# Side-chain replacements in a nanobody against an SRPBCC family protein

The target is a bacterial SRPBCC family protein: MFAIGFKKKLEASYSIGEKVYKGRVNQHQALIKKEPEEVCRILVDPEQIKRWCPVEQISVEIVTPGEFRVGTRSHFRLNFRIQPEWDSEVIHLERNRQIISEFLNGIFEGGIEIWDLKRVEFGTEVTHTLVYQIKRMIYRIGWFLLGGEKKHNELTELALLRLKSLLEGTSS

The starting nanobody, numbered sequentially, is: QVQLVESGGGLVRTGGSLRLSCAASGSSFRIGSMKWYRQAPGLQREWIATIYSSRVKMYASSVEGRFTGSRENEETVYLYLNNLEPEDTAVYYCEVYDASSGRYYWGQGTQVTVSS

A model of the two together, with the target as the first chain:
Amino acid sequence: MFAIGFKKKLEASYSIGEKVYKGRVNQHQALIKKEPEEVCRILVDPEQIKRWCPVEQISVEIVTPGEFRVGTRSHFRLNFRIQPEWDSEVIHLERNRQIISEFLNGIFEGGIEIWDLKRVEFGTEVTHTLVYQIKRMIYRIGWFLLGGEKKHNELTELALLRLKSLLEGTSS
Amino acid sequence: QVQLVESGGGLVRTGGSLRLSCAASGSSFRIGSMKWYRQAPGLQREWIATIYSSRVKMYASSVEGRFTGSRENEETVYLYLNNLEPEDTAVYYCEVYDASSGRYYWGQGTQVTVSS
Repeated sequence: MFAIGFKKKLEASYSIGEKVYKGRVNQHQALIKKEPEEVCRILVDPEQIKRWCPVEQISVEIVTPGEFRVGTRSHFRLNFRIQPEWDSEVIHLERNRQIISEFLNGIFEGGIEIWDLKRVEFGTEVTHTLVYQIKRMIYRIGWFLLGGEKKHNELTELALLRLKSLLEGTSS
Repeated sequence: QVQLVESGGGLVRTGGSLRLSCAASGSSFRIGSMKWYRQAPGLQREWIATIYSSRVKMYASSVEGRFTGSRENEETVYLYLNNLEPEDTAVYYCEVYDASSGRYYWGQGTQVTVSS
């Protein structure tokens, strides 16, 4: 008995403490043959992001100095003609297991991004989840007309593939 | 050597409530996360909730606001079912990720029947 895929068309709510985040769920998974500690170290390292994030299409930068922690902010920019930008802030952190960030502005304002790392027999099951509503009509129209969901899926899949390759391609 | 037991199902009237439990046992067992699914006759199994911790929980929109998960301790999770409707009639299953072994376990299920 396995999880029914709750990606793409699933709507859900996340409760984090007393806060509730509702929206569509977009989810992708990868098995990376490395320990969760190794995966997490790369995910949170400002110097490593450019090695696995598809920077030719989206720039991601951890902008809060110091140790990665609740309150750490990141800046995002699409490398589009217009180059939309937005920010996120870490709202929940269990090291080597779960990182949750809230989008502070932009197309997914008020949504959340979840990295879940589970140690499994042959490595780490990495799950990336986006829970979102596109609240502004102009963004929603653009999202629909420009294939935003398909583009997001492609970027996330590419990022996970590059993360896997970075971690596994470094021979141990 | 994990033993996973769901309980708390039964027959209730429309609008009624039940508390389901999913208890895991084993000398080294430690629940990392727990998911709830249900399967109505003739339908595919449907995910309804994930309990990551006492603070972090996820619900399918079909049950949001009516169902609430809580984590009692490292071995037991509850699912409170409120405002039940006949459409909630199903066998309810829990799936547990055991953080100690890195393995997934399923229970045998508990029947919930909601009458008009």

All structures and outcomes here are computed, and none has been checked by experiment.

1. What happens when binder Tyr104, a CDR3 residue hydrogen-bonded to target Glu125, becomes Thr? The replacement is predicted to be tolerated, and the starting design remains the running best. Thr104 only grazes target Lys118, suggesting that the lost bond matters little.

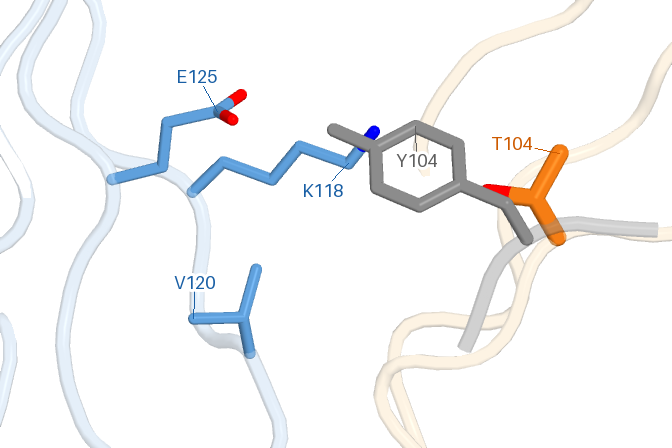
Tyr104 to Thr near target Lys118, Val120 and Glu125, with the old side chain gray, the new one orange and target residues blue. Dashes in these pictures mark polar contacts in a single prediction; some don't hold up in repeat predictions, and the text doesn't count them.

2. Binder Gly102 in CDR3 just brushes target Arg119, Val120 and Glu121; what does Thr do there? The modelled interaction gets stronger, making this the running best. The binder shifts, Thr102 rests against Val120 and Glu121, and binder Arg55 gains contacts with target Ile16 and Ile91. A small branched side chain probably supplies surface that glycine lacks.

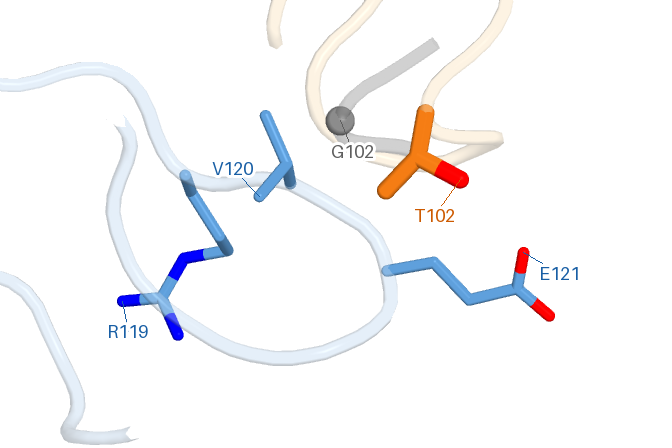
Gly102 to Thr beside target Arg119, Val120 and Glu121.

3. How do Gly32 to Asn, Val56 to Gln and Lys57 to Asn fare together? In CDR1, Gly32 skims target Arg97; in CDR2, Val56 sits against target Ile16, His92 and Ile100, and Lys57 pairs backbones with target Ser15. The combination is predicted to be severely damaging. No reliable binding arrangement emerges. Polar Gln may suit Val56's largely hydrophobic site poorly, though no replacement is isolated.

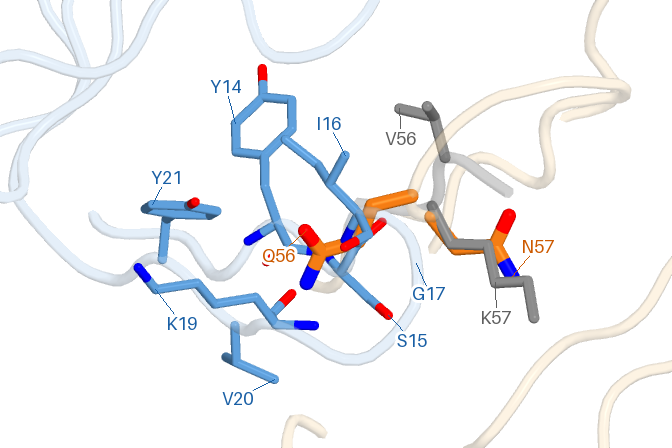
Val56 to Gln and Lys57 to Asn, overlaid on the earlier pose near target Ser15 and Ile16.

4. What follows from Arg55 to Met, Tyr59 to Asp and Thr102 to Ile? In CDR2, Arg55 hydrogen-bonds to target Gly17, Ile91 and His92, and Tyr59 pairs backbones with target Ser13; Thr102 touches target Val120 and Glu121. The modelled interaction gets much weaker, with no dependable placement of the binder. Met cannot reproduce arginine's side-chain hydrogen bonds, which may be part of the cause.

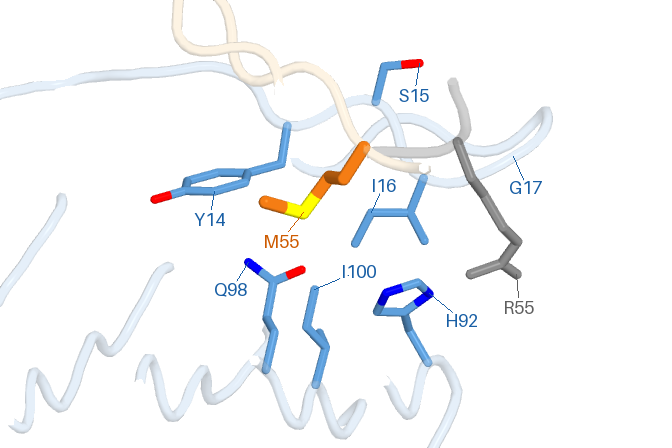
Arg55 to Met, overlaid on the earlier pose near target Ile16, Gly17 and His92.

5. Gly32 hardly reaches target Arg97, so what does Gly32 to Tyr do alone? It is predicted to be damaging and is dropped. Tyr32 lies against target Arg97 and Lys118 and hydrogen-bonds to Asp116, added contacts that leave the decline unexplained.

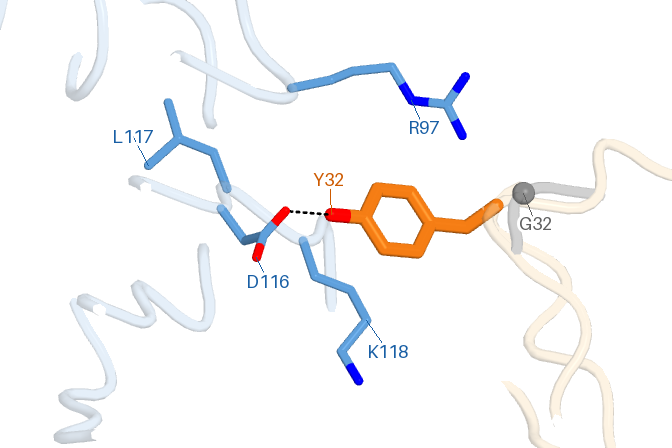
Gly32 to Tyr among target Arg97, Asp116, Leu117 and Lys118.

6. What about Tyr97 to Thr with Thr102 to Ile? Binder Tyr97 in CDR3 leans on target Lys118 and hydrogen-bonds to the Arg119 backbone, while Thr102 meets target Val120 and Glu121. The pair is predicted to be highly damaging. Ile102 keeps those partners, but Thr97 scarcely reaches Lys118 and loses the bond, making the missing tyrosine the likelier cause.

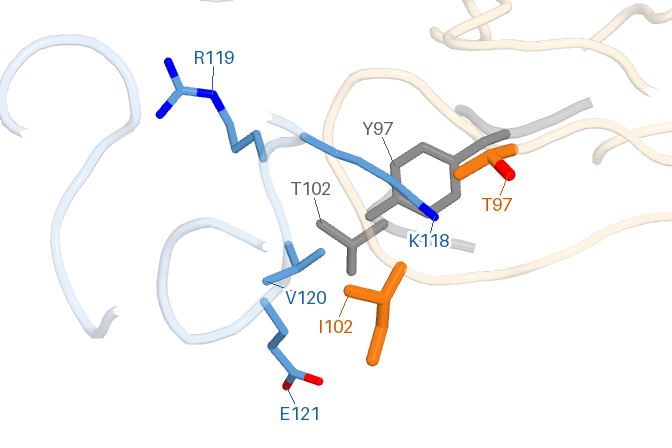
Tyr97 to Thr and Thr102 to Ile beside target Lys118, Arg119, Val120 and Glu121.

7. Tyr59 pairs with target Ser13 through its backbone; how does Tyr59 to Met fare? The modelled interaction gets weaker, so candidate 2 remains the running best. The backbone bond survives, and the contacts offer no explanation. Perhaps the ring supports the binder's own structure.

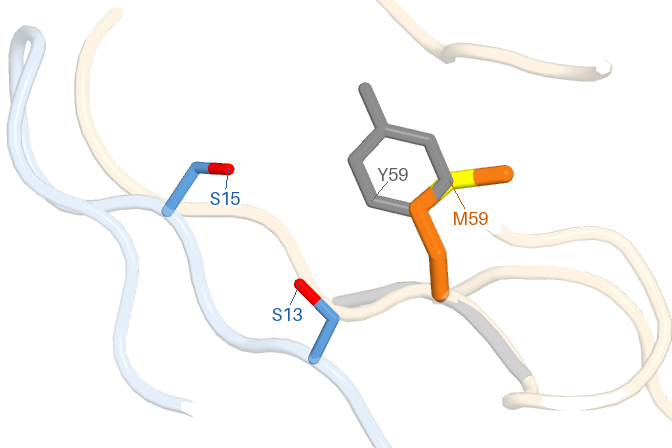
Tyr59 to Met near target Ser13 and Ser15.

8. What if Gly32 to Tyr comes with Ser54 to Lys? Gly32 grazes target Arg97, and Ser54 in CDR2 has no lasting target contact. This pair is predicted to be advantageous and becomes the running best. Tyr32 contacts target Arg97, Asp116 and Lys118 as in candidate 5, now with a backbone hydrogen bond to Arg97. Lys54 is the only sequence difference from that candidate, yet it has no steady target partner, so its effect is presumably indirect.

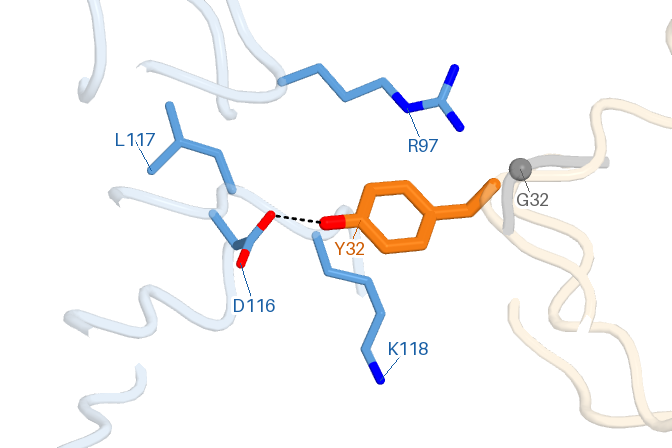
Gly32 to Tyr beside target Arg97, Asp116, Leu117 and Lys118.

9. Lys57 touches target Ser15 and pairs with its backbone; what does Lys57 to Ile change? Predicted binding stays about level, and the running best stands. Ile57 keeps the backbone bond, which probably matters more here than the side chain's charge.

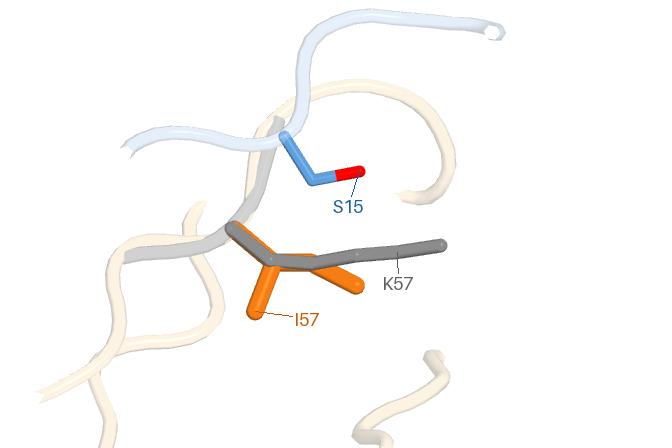
Lys57 to Ile next to target Ser15.

10. How does Arg55 to Lys compare, given that Arg55 lies against target Ile16 and His92 and hydrogen-bonds to Gly17, Ile91 and His92? The modelled interaction gets weaker. Lys55 holds only Gly17. Positive charge alone seems insufficient: arginine's longer reach and broad guanidinium group probably let it bridge this site.

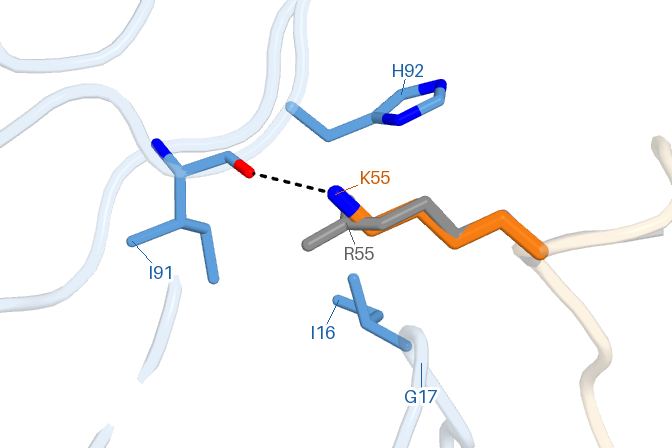
Arg55 to Lys among target Ile16, Gly17, Ile91 and His92.

11. What comes of Tyr32 to Phe, Tyr97 to Lys and Tyr104 to Glu? Tyr32 contacts target Arg97, Asp116 and Lys118; Tyr97 contacts target Lys118 and Arg119; Tyr104 now hydrogen-bonds to Lys118. Together they are predicted to be very damaging. Phe32 stays in place, but Lys97 hardly meets Lys118, Glu104 has no steady partner, and Thr102 loses target Val120 and Glu121. As in candidate 6, removing Tyr97 may loosen CDR3, here perhaps aggravated by like charges.

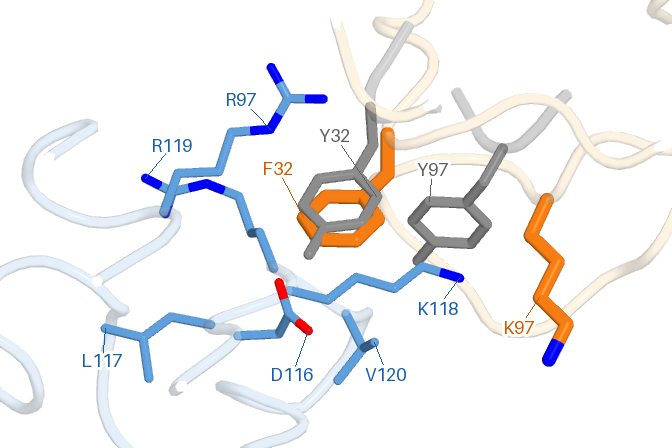
Tyr32 to Phe and Tyr97 to Lys near target Arg97, Asp116, Lys118 and Arg119.

12. Ser53 in CDR2 only skims target Glu94; what does Ser53 to Pro do? The modelled interaction gets far weaker, and the binder finds no convincing position. So light a contact cannot explain this; proline's rigid backbone may distort the loop carrying Arg55 and Val56.

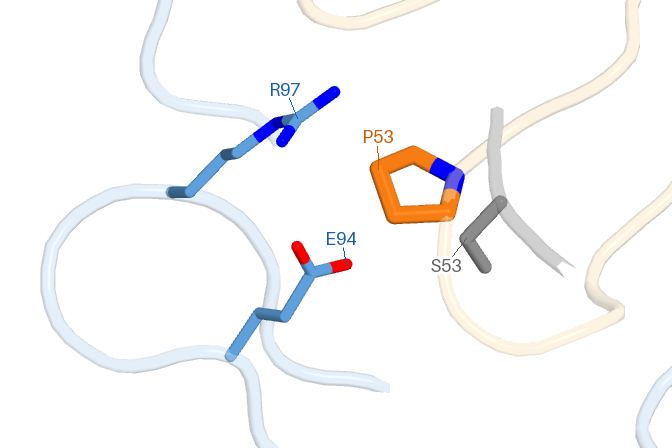
Ser53 to Pro, overlaid on the earlier pose near target Glu94 and Arg97.

13. How do Ser28 to Asn, Ser33 to Asp and Tyr104 to Ser combine? In CDR1, Ser28 has no steady partner and Ser33 brushes target Arg97; Tyr104 hydrogen-bonds to target Lys118. The set is predicted to be advantageous and becomes the running best. None of the new residues holds a lasting target contact, though Tyr32 gains target Leu117. Asp33 might complement nearby positive charge, but no single replacement can be credited.

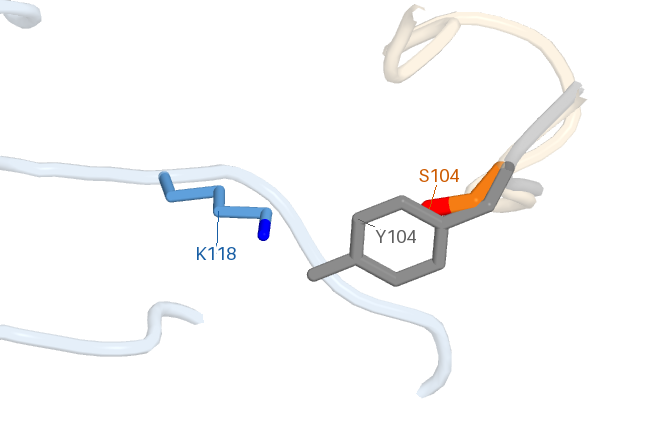
Tyr104 to Ser near target Lys118.

14. What results from Tyr32 to Ser with Arg55 to Glu? Tyr32 lies against target Arg97, Leu117 and Lys118, while Arg55 spans target Ile16, Gly17, Ile91 and His92. Both are dropped, as the modelled interaction gets weaker. Ser32 keeps just its backbone bond to Arg97, and Glu55 bonds only to Gly17. Both shorter side chains give up packing, so either may contribute.

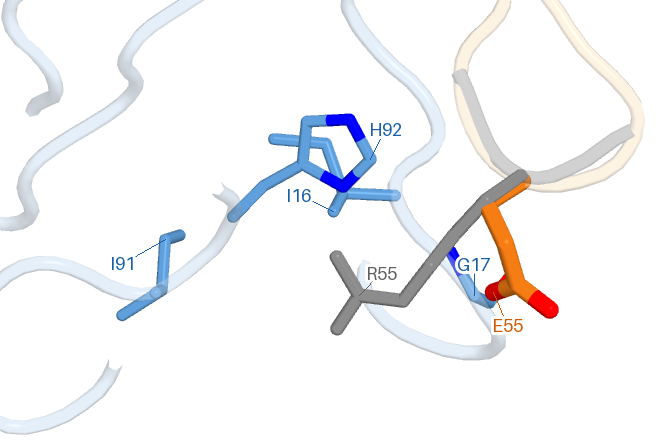
Arg55 to Glu among target Ile16, Gly17, Ile91 and His92.

15. What is the effect of Tyr32 to Arg, Val56 to Pro and Tyr59 to Ser? Tyr32 meets target Arg97, Leu117 and Lys118, Val56 meets target Ile16, His92 and Ile100, and Tyr59 pairs with target Ser13. The prediction is of severe damage, with no trustworthy complex. Arg32 could repel its positive neighbors and Pro56 could disturb the backbone pairing, but these effects cannot be separated.

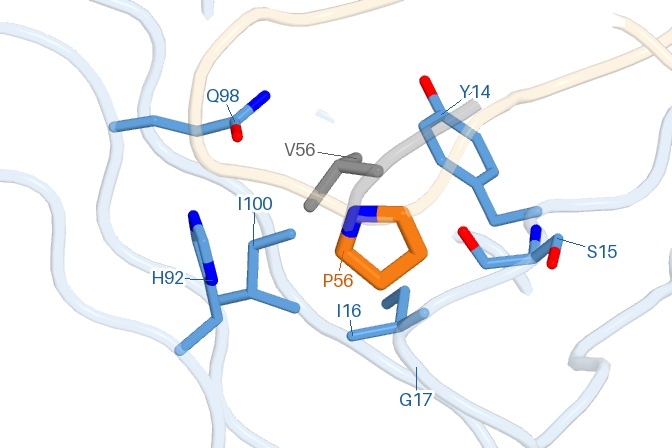
Val56 to Pro, overlaid on the earlier pose near target Ile16, His92 and Ile100.

The overall best is candidate 13, predicted to bind far better than the start. It carries Ser28 to Asn, Gly32 to Tyr, Ser33 to Asp, Ser54 to Lys, Gly102 to Thr and Tyr104 to Ser: QVQLVESGGGLVRTGGSLRLSCAASGSNFRIYDMKWYRQAPGLQREWIATIYSKRVKMYASSVEGRFTGSRENEETVYLYLNNLEPEDTAVYYCEVYDASSTRSYWGQGTQVTVSS

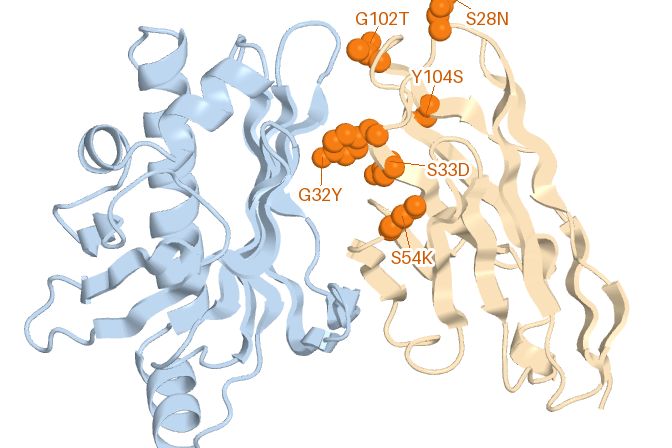
The final complex, with the target pale blue, the binder pale orange and side chains differing from the start as orange spheres.

The predictions favor a CDR2 that pairs backbones with target Ser13, Ser15 and Gly17. Binder position 55 prefers Arg, reaching target Ile91 and His92; position 56 appears suited to a compact hydrophobic side chain against target Ile16 and Ile100; and position 59 prefers Tyr to Met. Position 57 accepts Lys or Ile.

Around target Lys118 to Glu121, they favor Tyr at binder position 97 and Thr at 102, while Tyr104 is dispensable. Tyr32 is favored with Lys54, but not with Ser54. They argue against proline at 53, shortening Arg55, and combinations that remove Tyr97 or Val56.